# Varying an antibody at the surface of ribosomal protein L7Ae

An arginine juts from a helix of the 50S ribosomal protein L7Ae, and the light chain of our starting antibody Fv gathers around it. Every structure and binding outcome here is a computed prediction, with nothing measured in the lab.

Target: MVEDIKSVYGFIEKVAEKGKIVKGVNEVTKHIERGNAKLVVSAQDVDPKEIVMHLPILCKEKGVPFIEVPSKTELGKSAKLPVNCSSIAIIDFGGLDDEAKNIIEKLTNK

Starting Fv: VH: QVQLVQSGAEVKKPGSSVKVSCKASGGSFTYSNMHWVRQAPGQGLEWIGRILPLSDFINYNQKFKGRATITADKSTSTAYMELSSLRSEDTAVYYCARGSDLFSNLMGYWGQGTLVTVSS VL: QIQLTQSPSSLSASVGDRVTITCSASSSDGDLYWYQQKPGKAPKAWIYYADTLASGVPSRFSGSGSGTDYTLTISSLQPEDFATYYCQQFYSDLLTFGGGTKVEIK

Antibody residues carry HC (heavy chain) or LC (light chain), and unprefixed residues belong to the target. Numbering runs sequentially along each chain.

That arginine is R34, met by LC D29, LC Y91 and the backbone of CDR-L3. Nearby, HC L102 and HC F103 rest against F93, while HC Y31 lies on the helix bearing K101 and E105. Each mutant is built from and compared with the working design, the best so far.

## 1. HC position 104

Q: Would S to E at position 104 strengthen the predicted grip?

A: No, it weakens the modelled grip. HC S104, in CDR-H3, only grazes K38. Glutamate might seem a natural partner for that lysine, but the mutant has no reliable pose, leaving the cause unclear.

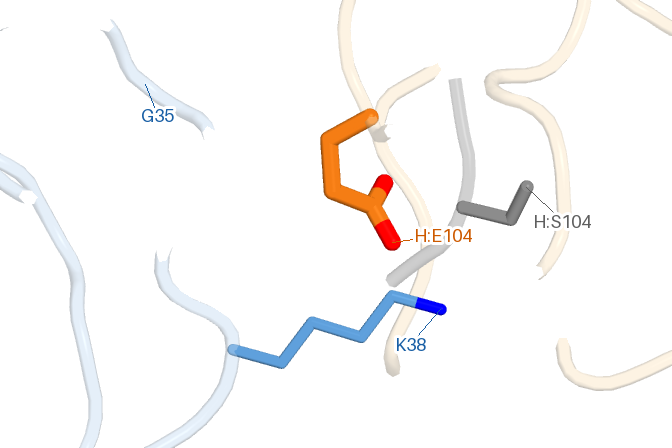
HC S (gray) to E (orange) at position 104, with target G35 and K38 in blue. Here and below, any dashes link polar atoms that lie close in one sampled model; the description keeps to bonds found in a majority of the models.

## 2. HC position 31

Q: Is the mutant with Y to P at position 31 predicted to hold on more tightly?

A: Seemingly not; its computed grip loosens. HC Y31, in CDR-H1, leans on K101 and E105 and hydrogen-bonds to the latter. Proline probably lacks the reach for either contact, and the pose becomes uncertain.

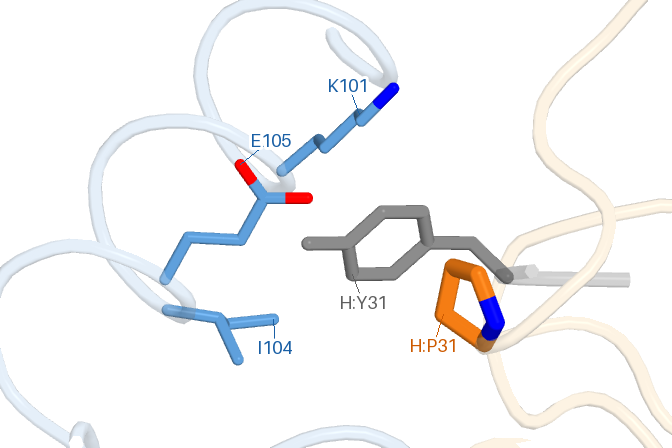
HC Y to P at position 31, with K101, I104 and E105.

## 3. HC position 103

Q: What does F to R at position 103 do to predicted affinity?

A: It lowers it. HC F103 nestles among K38, P65, F93 and I104. Arginine yields no dependable pose, plausibly because its charge suits this largely nonpolar patch poorly.

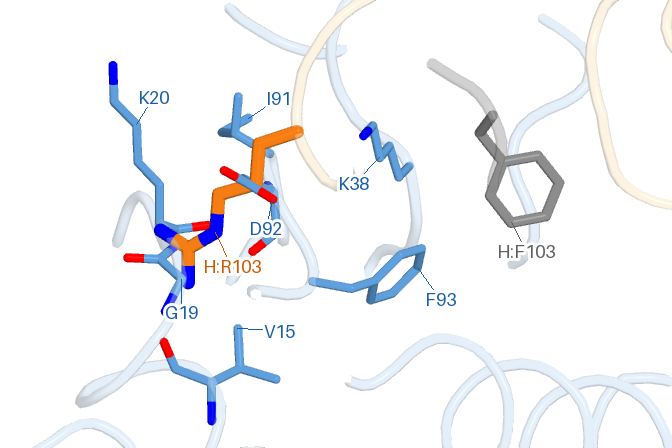
HC F to R at position 103, overlaid on the earlier pose, with target residues including K38, D92 and F93.

## 4. HC position 31

Q: Would Y to F at position 31 strengthen the modelled grip?

A: Yes, predicted binding strengthens, and this becomes the working design. Without its hydroxyl, the ring loses the hydrogen bond to E105 but now touches I104 as well as K101 and E105. Better nonpolar packing may outweigh the lost bond. Elsewhere, LC S92 gains a hydrogen bond to K62.

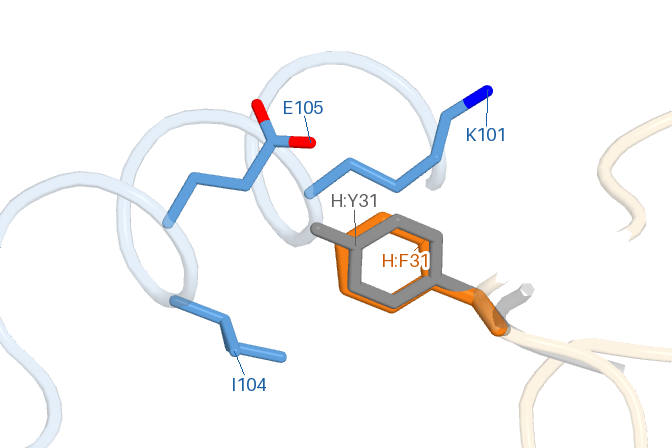
HC Y to F at position 31, with K101, I104 and E105.

## 5. HC position 101

Q: Does D to N at position 101 give a tighter predicted hold?

A: Seemingly not; the modelled grip loosens sharply. HC D101 only brushes K38 and began near the like-charged D97, so a neutral amide looks harmless. Yet the mutant cannot be placed reliably, and the contacts do not explain why.

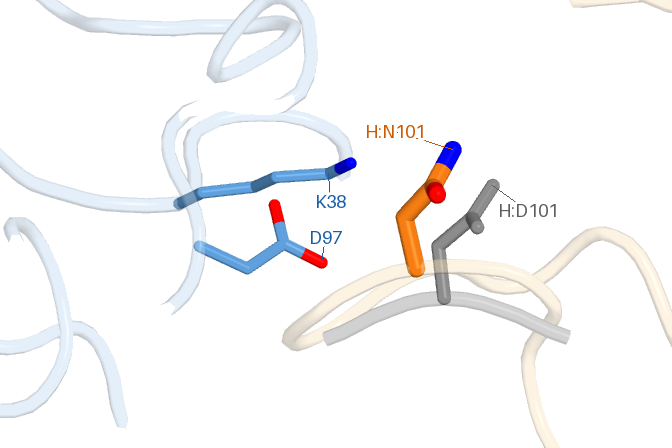
HC D to N at position 101, with K38 and D97.

## 6. HC position 52

Q: What does L to F at position 52 do to computed affinity?

A: It lowers it greatly. HC L52, in CDR-H2, just reaches G63. Phenylalanine leaves the pose in doubt, perhaps because there is no room for a rigid ring.

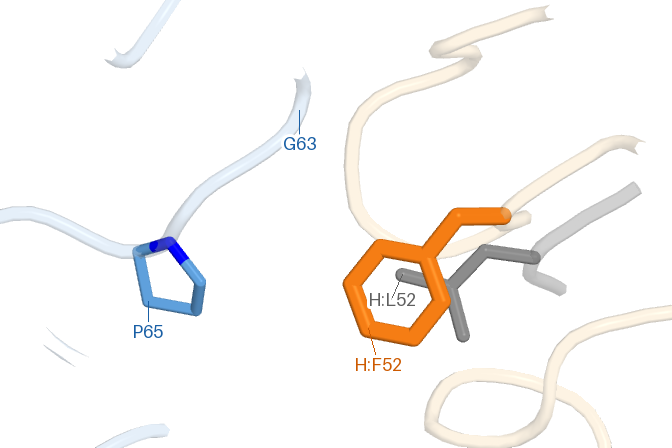
HC L to F at position 52, with G63 and P65.

## 7. HC position 102

Q: Would L to E at position 102 strengthen predicted binding?

A: No, the computed grip is far weaker, with no trustworthy pose. HC L102 sits against F93, D97 and K101 while its backbone hydrogen-bonds to K38. Glutamate would probably bury a negative charge beside D97.

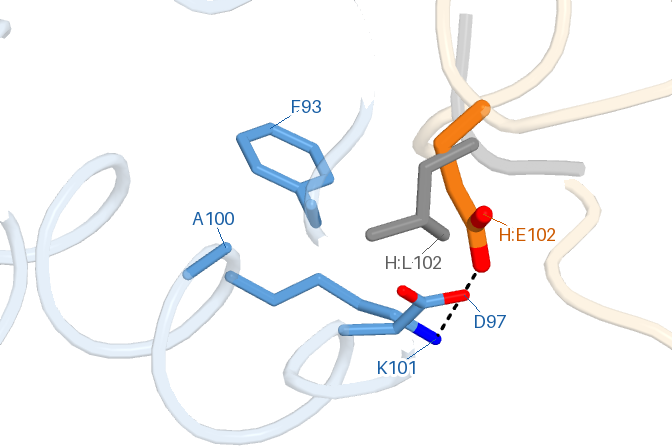
HC L to E at position 102, with F93, D97, A100 and K101.

## 8. HC position 32

Q: Is the mutant with S to Y at position 32 expected to hold on more tightly?

A: Seemingly yes, and the change joins the working design. HC S32 makes no steady target contact, whereas tyrosine reaches K101, whose long hydrocarbon stem can support a ring. LC S92 also gains a hydrogen bond to the E33 backbone.

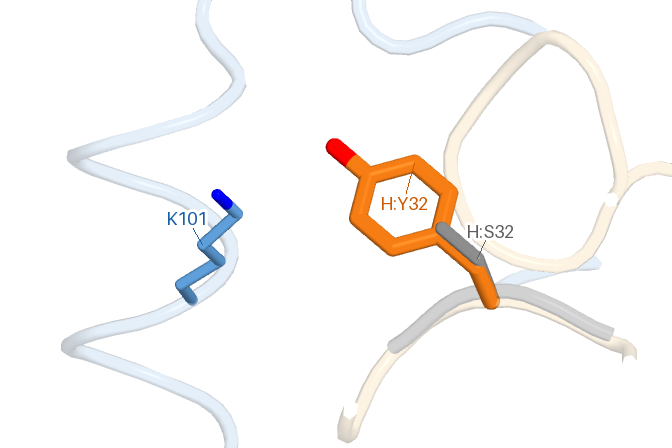
HC S to Y at position 32, with K101.

## 9. HC position 32

Q: What does Y to D at position 32 do to predicted affinity?

A: It drops steeply. The ring lying against K101 is gone, and no convincing pose remains. Of the residues tried here, tyrosine does best, suggesting that covering this lysine matters more than offering an opposite charge.

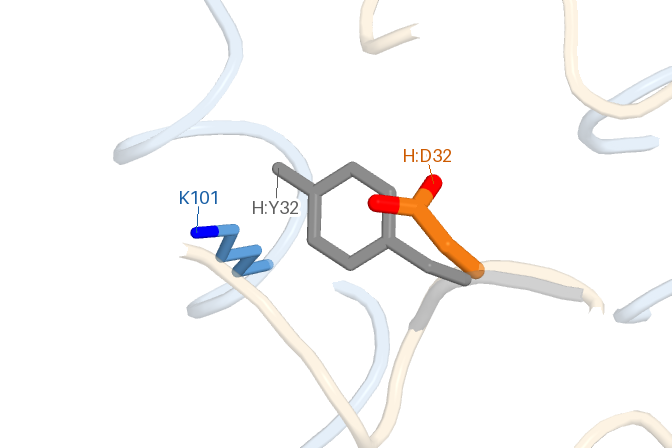
HC Y to D at position 32, overlaid on the earlier pose, with K101.

## 10. LC position 92

Q: Would S to E at position 92 strengthen the computed grip?

A: No, predicted binding weakens. Glutamate keeps the backbone hydrogen bond with R34 but loses those LC S92 makes to K62 and the E33 backbone. A short hydroxyl seems to fit here better than a long acid.

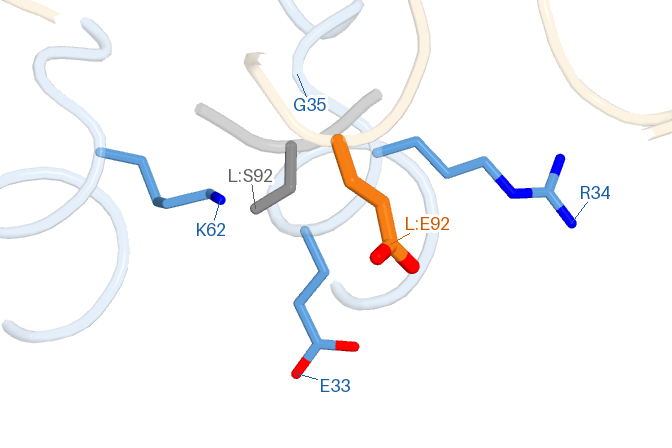
LC S to E at position 92, with E33, R34, G35 and K62.

## 11. HC position 54

Q: Does L to F at position 54 give a tighter modelled hold?

A: Seemingly not; the predicted grip loosens. HC L54 rests on K110, while phenylalanine meets P65 and I104 instead. Those look like reasonable partners, so the contacts alone do not explain the loss.

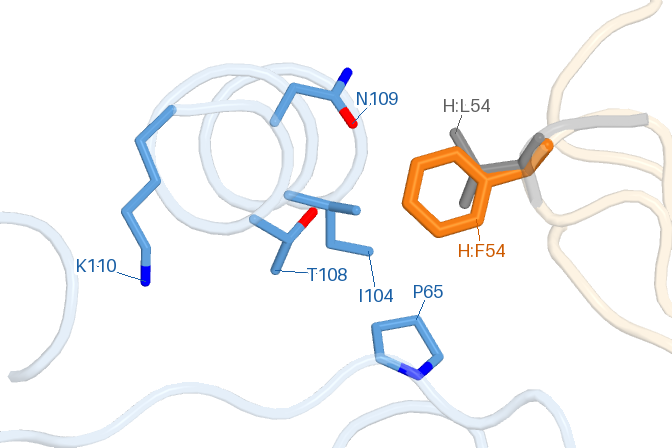
HC L to F at position 54, with target residues including P65, I104 and K110.

## 12. HC position 102

Q: What does L to Y at position 102 do to expected affinity?

A: It falls a long way. Leucine fits among F93, D97 and K101, but tyrosine gives no secure pose. Together with the glutamate result, this suggests a space for a modest nonpolar side chain.

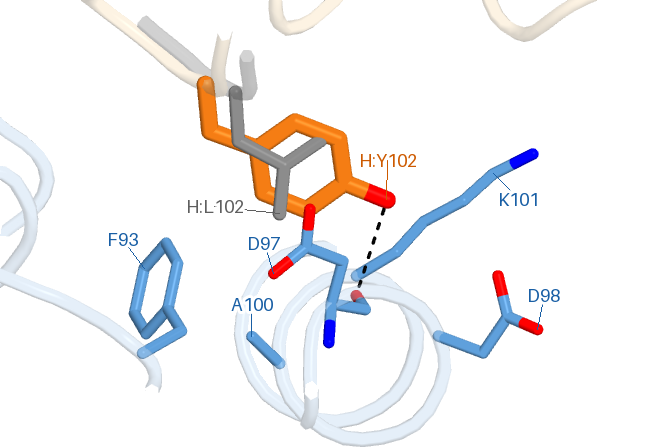
HC L to Y at position 102, with target residues including F93, D97 and K101.

## 13. HC position 31

Q: Would F to Y at position 31 strengthen the predicted grip?

A: No, modelled binding is much weaker. Now beside HC Y32, the restored tyrosine keeps K101 but loses I104 and E105, and LC S92 loses its bond to E33. The hydroxyl again seems to hinder the ring's seating.

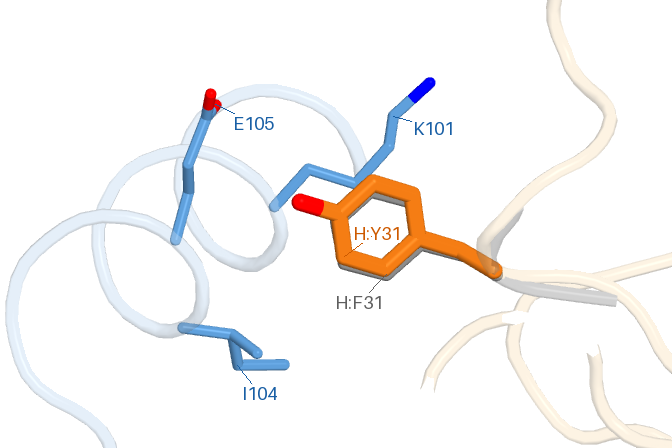
HC F to Y at position 31, with K101, I104 and E105.

## 14. LC position 93

Q: Is the mutant with D to T at position 93 predicted to hold on more tightly?

A: Seemingly yes, and it becomes the working design. The salt bridge from LC D93 to K62 gives way to threonine packing against that lysine. Meanwhile LC D31 gains a salt bridge with R34, and LC S92 loses its bond to E33. Part of the benefit may therefore be indirect.

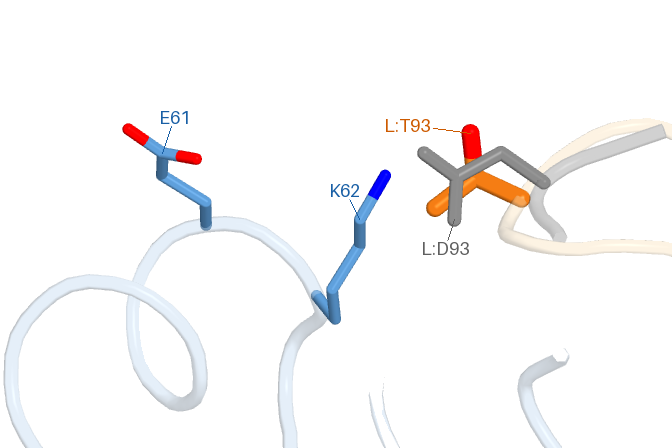
LC D to T at position 93, with E61 and K62.

## 15. LC position 93

Q: What does T to E at position 93 do to modelled affinity?

A: It lowers it sharply, even though a salt bridge to K62 replaces threonine's packing and LC S92 regains its bond to E33. Both acids trail threonine, perhaps because pairing with K62 does not repay the cost of shedding water.

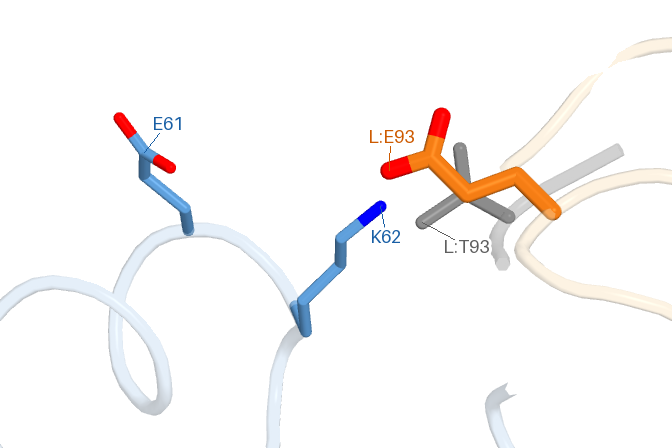
LC T to E at position 93, with E61 and K62.

## 16. HC position 105

Q: Would N to L at position 105 strengthen computed binding?

A: No, the predicted grip weakens. Leucine presses on G35, which asparagine only skims, and the light chain gains contacts with N36 and E33. However, HC F31 loses I104 and HC L102 loses its backbone bond to K38, apparently a poor trade.

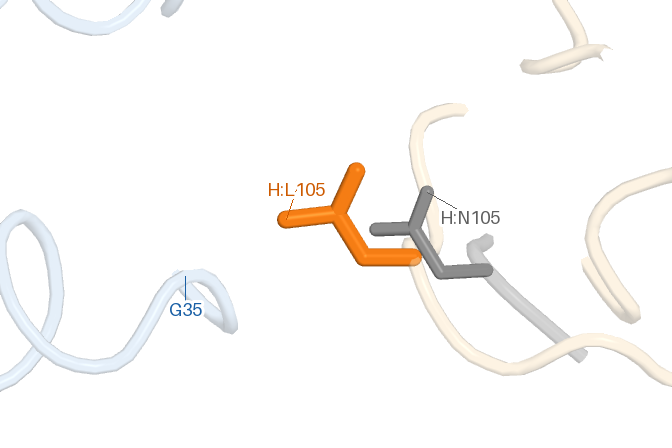
HC N to L at position 105, with G35.

## 17. HC position 31

Q: Does F to W at position 31 give a tighter predicted hold?

A: Seemingly not; the computed grip stays similar, so phenylalanine remains. Tryptophan covers the same K101, I104 and E105, and its larger ring finds no new partner. HC D101 is no longer close to D97, with no evident net benefit.

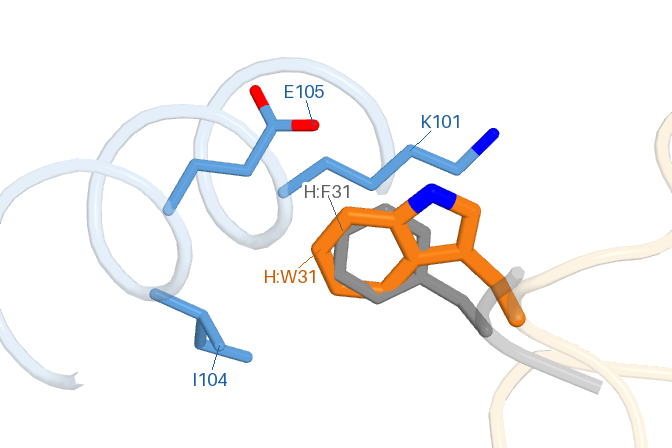
HC F to W at position 31, with K101, I104 and E105.

## What this target wants

The best design carries three changes: HC Y to F at position 31, HC S to Y at position 32, and LC D to T at position 93. It is predicted to bind far better than the start, with a confidently modelled interface.

Final Fv: VH: QVQLVQSGAEVKKPGSSVKVSCKASGGSFTFYNMHWVRQAPGQGLEWIGRILPLSDFINYNQKFKGRATITADKSTSTAYMELSSLRSEDTAVYYCARGSDLFSNLMGYWGQGTLVTVSS VL: QIQLTQSPSSLSASVGDRVTITCSASSSDGDLYWYQQKPGKAPKAWIYYADTLASGVPSRFSGSGSGTDYTLTISSLQPEDFATYYCQQFYSTLLTFGGGTKVEIK

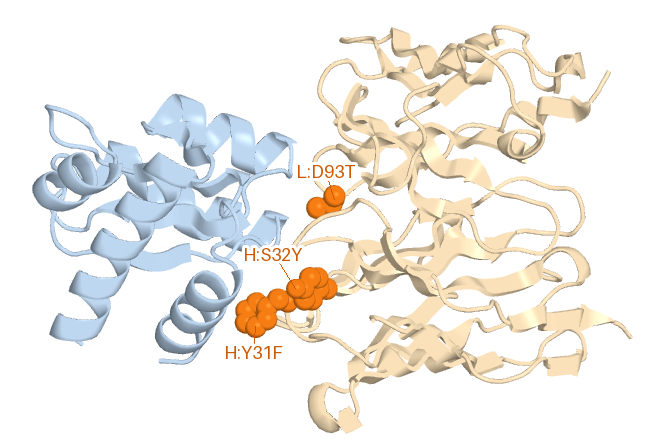
The final complex, with the target pale blue, the antibody pale orange and the changed side chains as orange spheres.

The predictions favor a nonpolar core, with HC L102 and HC F103 against F93 and phenylalanine or tryptophan at HC position 31 across K101, I104 and E105. Tyrosine is preferred at HC position 32. HC F57 covers E61 to G63, though no mutant tests it.

Around R34, the favored design uses a salt bridge from LC D31, packing from LC Y91, and backbone hydrogen bonds. Small, neutral hydroxyl side chains suit LC positions 92 and 93 beside K62.

The predictions disfavor charge in the core, proline or tyrosine at HC position 31, and aromatic replacements for the leucines at HC positions 52, 54 and 102. They also favor keeping HC D101, HC S104 and HC N105, despite their light contacts. Although this site is rich in lysines, every newly introduced acid lowers predicted binding.